# Mutating a helical minibinder against a DUF413 protein

A phenylalanine projects from one helix of the target, a DUF413 domain-containing protein from Shewanella, with loops and charged side chains nearby. A 74-residue minibinder lays two helices across this site. Nothing here rests on measurement: all structures and binding effects are predicted.

Target: MSNLKFRLSASHFYDDANFPRGFNRCGEFTRVQAELLTLYGLNMRALAAGMLLAENEEEQHFINVVNGIEAANTLIEFTWLKYMSLVTTPKRFFSLSGERNLSKQPALMPSSEY

Starting binder: HSEELEEFIEDIERLIKDFIEYFTKLYKRLLRRAKGGKGKKALKKFMRAFMKSLKNFMKMIEELIEEFIEEHHN

Predicted complex (target, then binder):
């Protein structure tokens, strides 16, 4: 943990819209994971979006994992994938009556990765 | 007091749960995609990725435990 090659972000990452009490108080992340999101989340997002180029193998592997090329094997990677899963998971619709089988989302569509 | 130990144990348990869930989902996706004779190759690739990640995961858990013990060494 102490020897991460992954670059520390220039400022803290927050997502008040999805986690109004912070990452640590939502019940989904450990304290270490919440800290990783806070300290590295801006760079995680930038690398995942292609807005920041990898400067080392750890960051390149992160990009490969996000793009579905490789399986996750670091806590940073597991943490970001969990974060993305939580913020991109479709919520139950308050659909109008008459829509057939809205609970049957495309079974072929895992959220994004792989 | 044992509150810090309990919280640490809960964090470790969550890390283990998340690790298992991730690879279980990956394995289930493999099963859904493996319809032909390519299933053996896909399973071998999965096993290699899983074993590599498990090694890293175990090292991470060991480091967290060592850091906790050192911080609370009396």
């Amino acid at each position: 943990m102490s020897n991460l090659k992954f670059r520390l972000s220039a400022s803290h990452f927050y997502d008040d819209a999805n986690f109004p009490r912070g990452f640590n108080r939502c019940g989904e992340f450990t304290r270490v994971q919440a800290e990783l999101l806070t300290l590295y989340g801006l760079n995680m997002r930038a690398l995942a979006a292609g807005m920041l180029l990898a400067e080392n193998e750890e960051e390149q592997h992160f990009i490969n994992v996000v793009n579905g090329i490789e399986a996750a094997n670091t806590l940073i990677e597991f943490t970001w994938l969990k974060y993305m899963s939580l913020v991109t998971t479709p919520k139950r619709f308050f659909s109008l009556s008459g829509e057939r089988n809205l609970s049957k989302q495309p079974a072929l569509m895992p959220s994004s990765e792989y | 007091h044992s509150e810090e130990l309990e919280e640490f144990i809960e964090d470790i348990e969550r890390l283990i749960k998340d690790f298992i869930e991730y690879f279980t989902k990956l394995y289930k996706r493999l099963l859904r995609r493996a319809k032909g004779g390519k299933g053996k190759k896909a399973l071998k690739k999965f096993m290699r990725a899983f074993m590599k990640s498990l090694k890293n995961f175990m090292k991470m858990i060991e480091e967290l435990i060592e850091e906790f013990i050192e911080e609370h060494h009396n």

Binder helix 1 places F19, Y22 and F23 against that phenylalanine, target F78, while binder E7 and D18 form salt bridges with target R31 and K82. Helix 2 meets target residues 72 to 75 and M1. Mutations are always in the binder. Each variant is built from and compared with the reference, the best design so far, initially the starting binder.

## N56L

N56, on helix 2, hydrogen-bonds to the backbone of target N73. With N56L applied, binding is presumably maintained, and the reference stays. Leucine packs on N73, and binder F23 gains contact with target A71. Packing may compensate for the lost hydrogen bond.

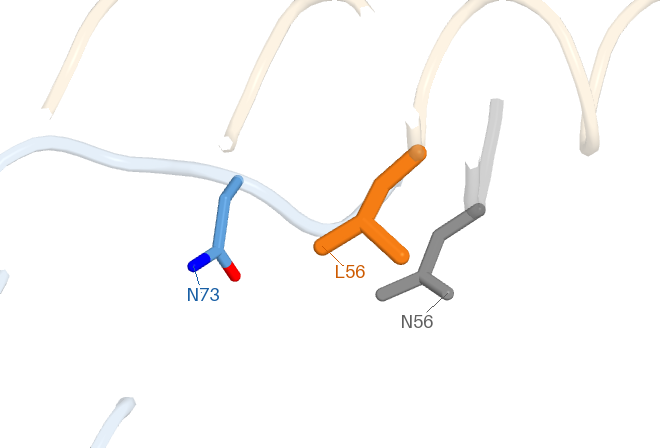
N56L beside target N73, with the old side chain gray, the new one orange and target residues blue. Only one of the repeated predictions is pictured each time, with dashes for its possible hydrogen bonds; a bond that most other predictions lack is treated as absent in the text.

## D11V

D11, on helix 1, rests against target T30. The D11V variant should bind far less tightly than the reference. No reliable bound arrangement emerges. Valine removes a negative charge near target R31, and its branched side chain suits helices poorly; either could matter.

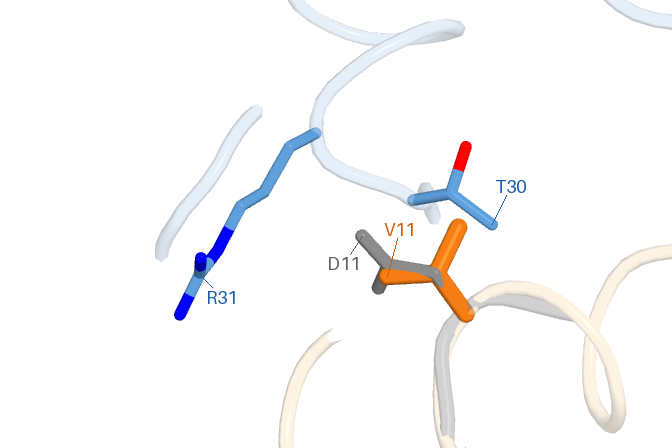
D11V laid onto the reference pose, with target T30 and R31.

## F23L+R33Q

On helix 1, F23 contacts target F78, while R33 has no steady partner. In this variant, predicted recognition of the target is much poorer. The binder's placement becomes uncertain. Losing an aromatic ring beside F78 could hurt, but the two mutations cannot be separated.

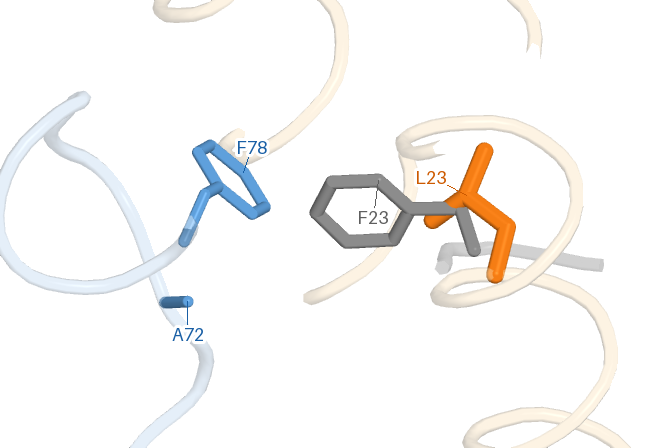
F23L with target A72 and F78.

## F19L+A49G

F19 lies against target F78, and A49, on helix 2, grazes target A71. The mutant should bind less avidly than the reference. Both new residues keep those contacts, but the binder shifts. Its L15 and D18 reach target F78 and its F57 reaches A72, while the binder-to-target contacts L15–Q33, F23–F78 and S53–N73 disappear. A smaller side chain at 19, or a flexible glycine in the helix, may unsettle the fit.

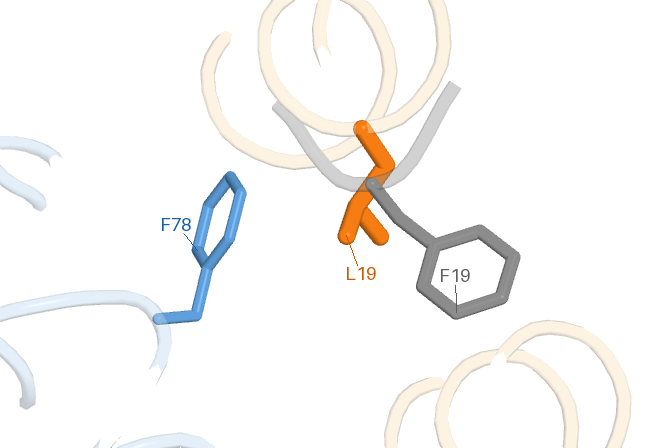
F19L with target F78.

## L26V+R29A

On helix 1, L26 brushes target A71 and R29 makes no lasting contact. Built from the reference, this variant is predicted to be the weaker binder. Neither new residue holds on to the target, although binder F23 picks up A71. Valine may be too short, though R29A could also contribute.

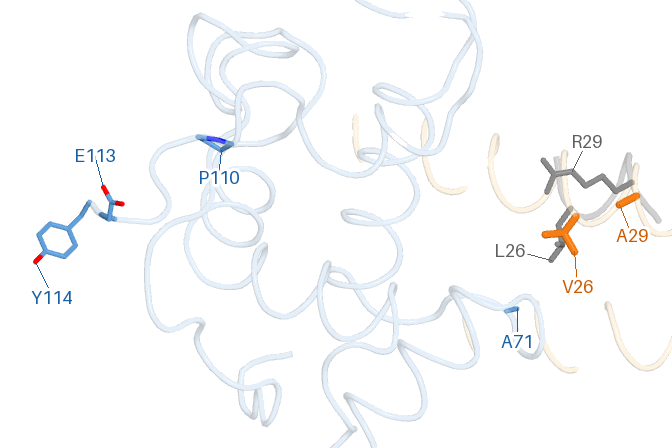
L26V+R29A with target A71, P110, E113 and Y114.

## N56T

The reference still has N56 bonded to the backbone of target N73. With N56T applied, binding is presumably reduced. Threonine only skims N73; binder L64 gains target V32, and binder R14 loses its packing on F29. In this setting, threonine seems to surrender the hydrogen bond without packing well enough to replace it.

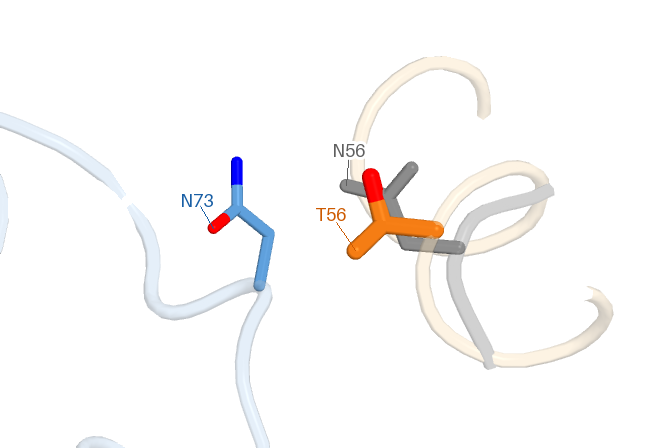
N56T with target N73.

## D11Y

Tyrosine replaces the aspartate resting on target T30. The D11Y variant should bind far less tightly than the reference, and it has no dependable docked position. A branched aliphatic residue and an aromatic one both fare badly, suggesting that aspartate's charge or compact polar shape matters.

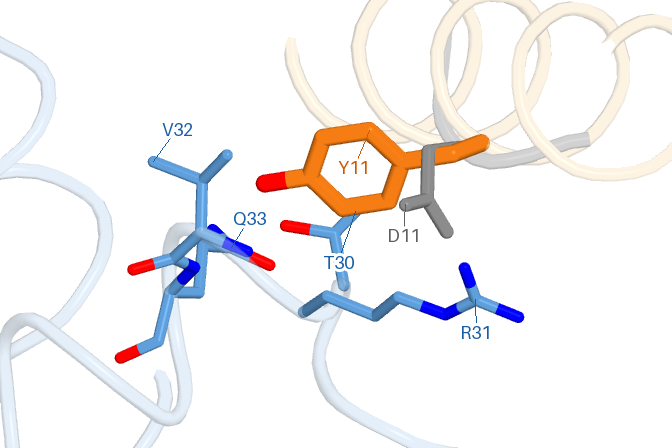
D11Y laid onto the reference pose, with target T30, R31, V32 and Q33.

## R29K

R29 has no regular partner on the target. In the R29K variant, predicted recognition is intact, and the reference is unchanged. Lysine likewise makes no steady contact. It preserves a long, positive side chain, which may be all this position needs.

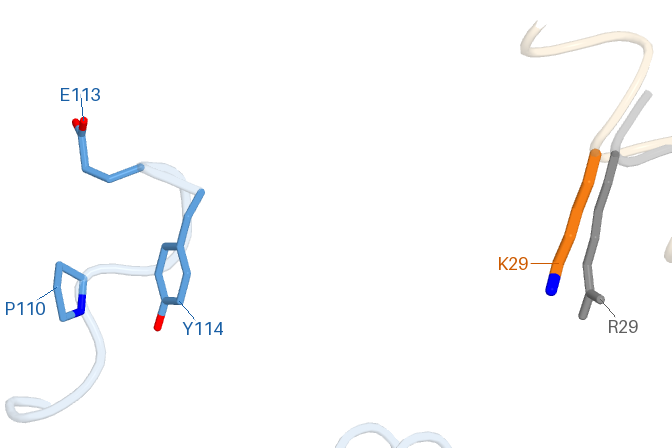
R29K with target P110, E113 and Y114.

## Y22F+L26N

Y22 hydrogen-bonds to the backbone of target A72 and packs against A72, F78 and L81; L26 just reaches A71. The mutant should bind far less avidly than the reference. The complex cannot be modelled with confidence. Phenylalanine lacks tyrosine's bonding hydroxyl, while asparagine is polar and a poor helix former, so either could be responsible.

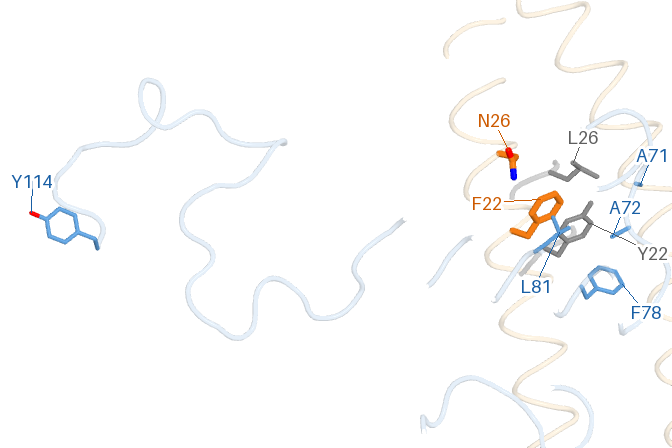
Y22F+L26N with target A71, A72, F78, L81 and Y114.

## K52Q+N56Y

On helix 2, K52 lightly touches target N73, and N56 bonds to its backbone. This variant is expected to be a weaker binder than the reference. Q52 loses touch, and Y56 packs on N73 without the hydrogen bond. Leucine tolerates that same exchange, so tyrosine's bulk or the loss of lysine is the likelier cause.

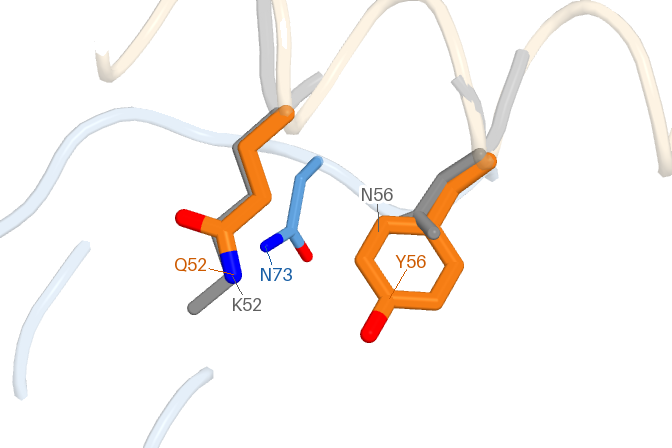
K52Q+N56Y with target N73.

## R29K+R33Y

Neither arginine contacts the target consistently. With R29K+R33Y applied, binding is presumably greatly reduced. No convincing placement is found. Because R29K alone is neutral, suspicion falls on R33Y, although the contacts offer no explanation.

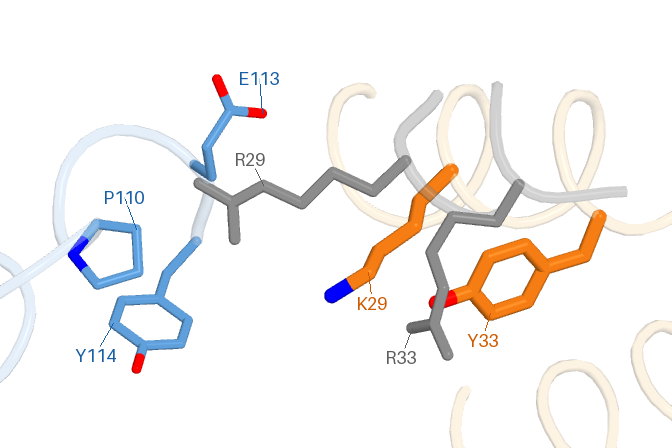
R29K+R33Y with target P110, E113 and Y114.

## R33A+E67Q

R33 lacks a steady contact, and E67, on helix 2, grazes target M1. The variant should bind less tightly than the reference. Neither replacement engages the target. Removing the negative charge near the target's amino terminus may cost something, but so may losing R33.

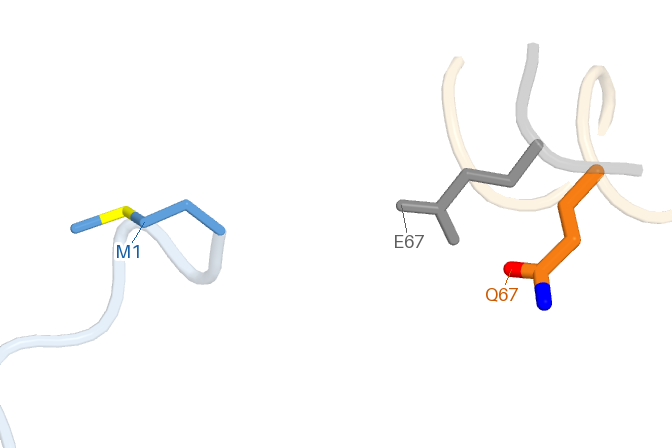
E67Q with target M1.

## D11W+R29H

D11 sits on target T30, whereas R29 has no stable contact. In this variant, predicted recognition is much poorer, and the binding geometry is left unresolved. R29H is not tested alone, but the result fits the other replacements of D11, which all remove a small acidic side chain.

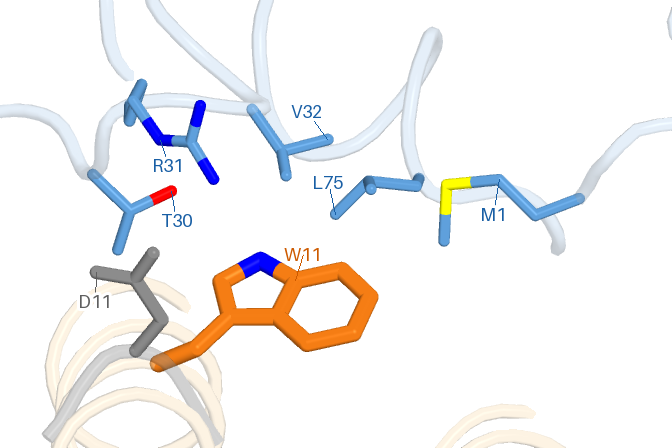
D11W with target M1, T30, R31, V32 and L75.

## R33M

Here R33, with no persistent target contact, changes alone. The R33M mutant should bind far less avidly than the reference. No trustworthy complex results. Every replacement at 33 removes a positive charge and belongs to a poorer variant, so charge may matter indirectly; the contacts do not show how.

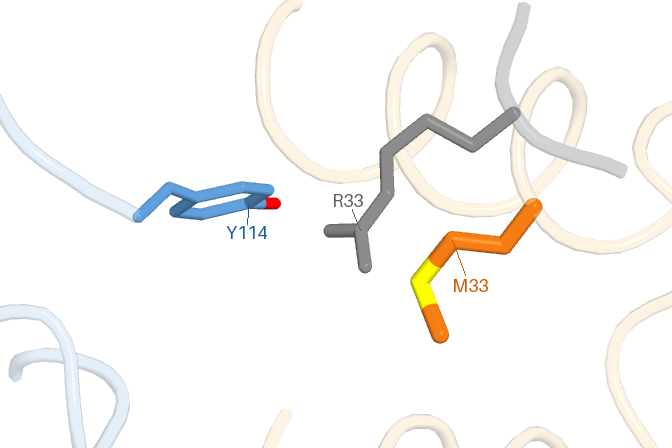
R33M laid onto the reference pose, with target Y114.

## L26A

L26 makes glancing contact with target A71. Built from the reference, L26A is predicted to be the weaker binder. Alanine loses that contact, as valine does. Since alanine favors helices, insufficient reach is a more plausible cause than poor helix formation.

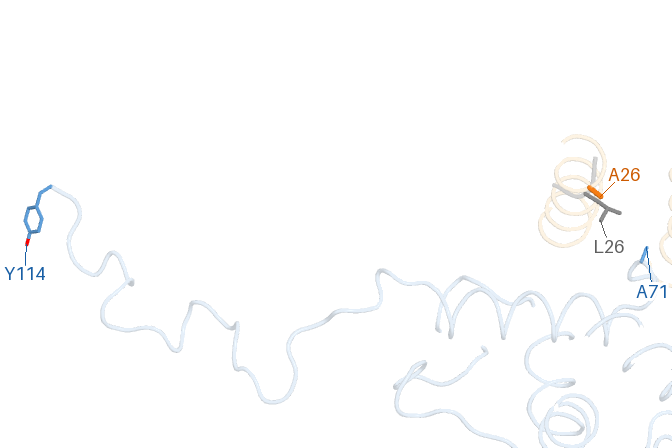
L26A with target A71 and Y114.

## L26R+R29K

L26 again starts at the edge of target A71, and R29 without a partner. With L26R+R29K applied, binding is presumably maintained, and the reference stands. R26 packs on A71, while K29 remains free. Arginine's long hydrocarbon stem can apparently substitute for leucine, supporting the idea that position 26 needs length.

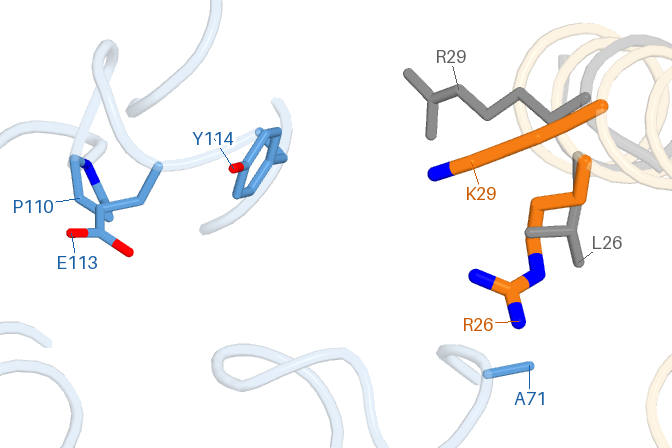
L26R+R29K with target A71, P110, E113 and Y114.

## E7R+M60Q

E7, on helix 1, forms a salt bridge with target R31; M60, on helix 2, leans on target L75. The variant should bind more tightly than the reference, and takes its place.

R7 gives up the salt bridge and scarcely meets R31. Q60 packs on T74 and L75 and hydrogen-bonds to the L75 backbone. Binder D18 gains a hydrogen bond to target Q33 and binder N56 packs on N73, while binder R14 loses its packing on F29. Glutamine, similar to methionine in length but tipped with an amide, plausibly drives the gain, though neither mutation is isolated.

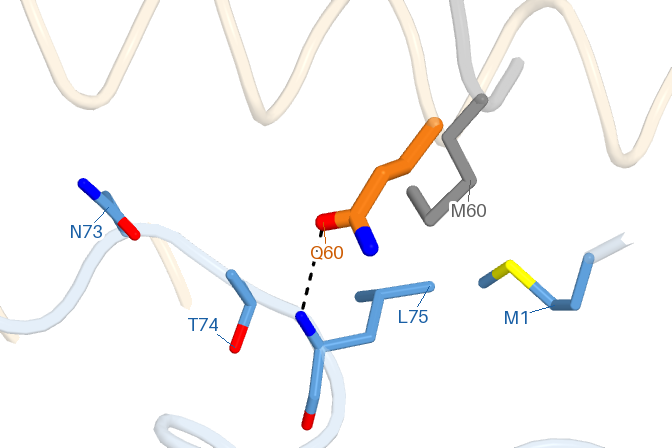
M60Q with target M1, N73, T74 and L75.

## E13I+F23W

The reference now carries E7R+M60Q. On helix 1, E13 has no steady target contact and F23 lies against target F78. In the E13I+F23W variant, predicted recognition is better, making it the new reference.

I13 stays clear of the target. W23 packs on A71 instead of F78, and binder F57 now meets F78. The larger ring may spread the hydrophobic contact more effectively, but an indirect contribution from E13I remains possible.

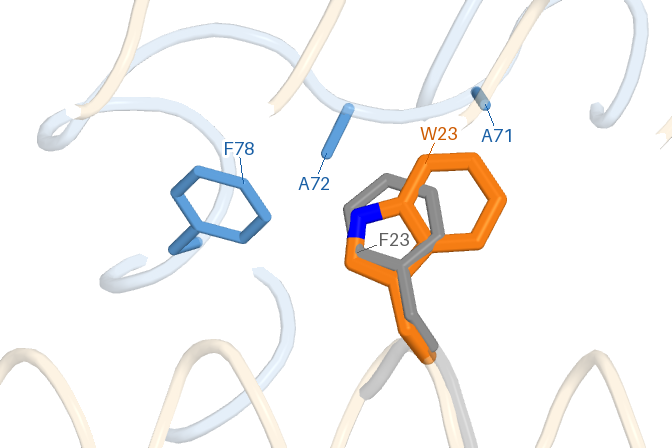
F23W with target A71, A72 and F78.

## N56T in the updated reference

N56 now both packs on target N73 and bonds to its backbone. The N56T mutant should bind more avidly than the reference, and is carried forward.

Threonine packs on N73 without the hydrogen bond. In the starting binder, the same mutation barely reaches N73 and is unfavorable. The intervening changes, perhaps Q60 one helical turn away, may seat the helix so that a compact side chain fits. A mutation's value depends on its surroundings.

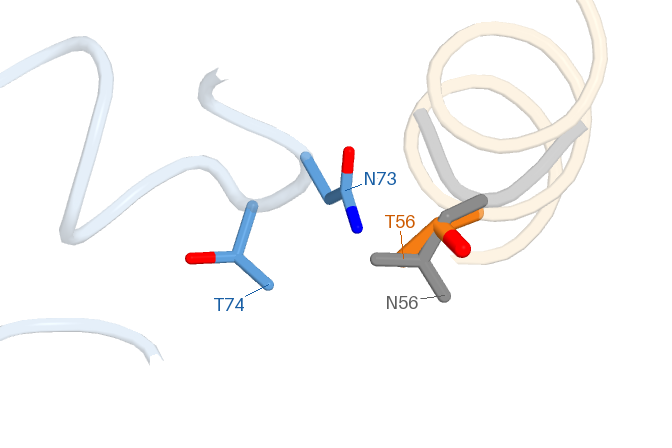
N56T with target N73 and T74.

## What this target wants

The best design carries E7R+E13I+F23W+N56T+M60Q. It is predicted to bind far better than the starting binder, with a confidently modelled interface.

Final binder: HSEELERFIEDIIRLIKDFIEYWTKLYKRLLRRAKGGKGKKALKKFMRAFMKSLKTFMKQIEELIEEFIEEHHN

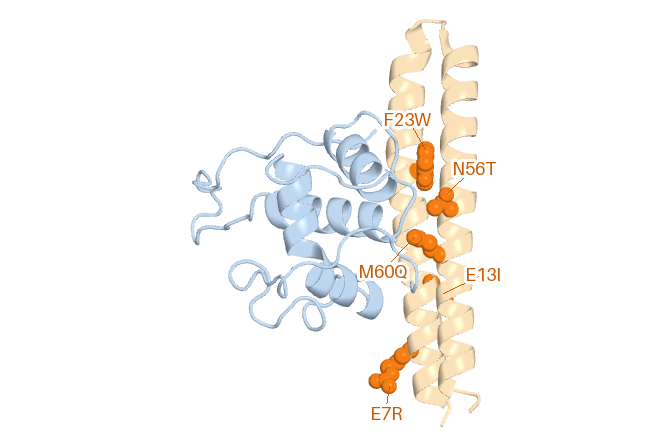
The final complex, with the target pale blue, the binder pale orange and side chains that differ from the start as orange spheres.

The predictions favor an aromatic core: binder F19, Y22 and F57 around target F78, with W23 on A71 and L15 against T30, Q33 and L75. Polar groups secure the exposed target backbone. Binder Y22 and S53 bond to A72, Q60 to L75, R14 to G27 and F29, and E67 to M1. Compact T56 suits target N73 once the other mutations are present.

They also favor acidic residues at binder positions 11 and 18, which form salt bridges with target R31 and K82 in the final complex. The original bridge from position 7 appears dispensable, although R7 sits near a like charge and has no demonstrated benefit of its own.

The changes to avoid, by these predictions, are hydrophobic replacements of D11, short side chains at 26 and loss of R33, despite its lack of steady contact. Shrinking F19 or F23 and removing the Y22 hydroxyl also look risky, though that evidence comes only from paired mutations.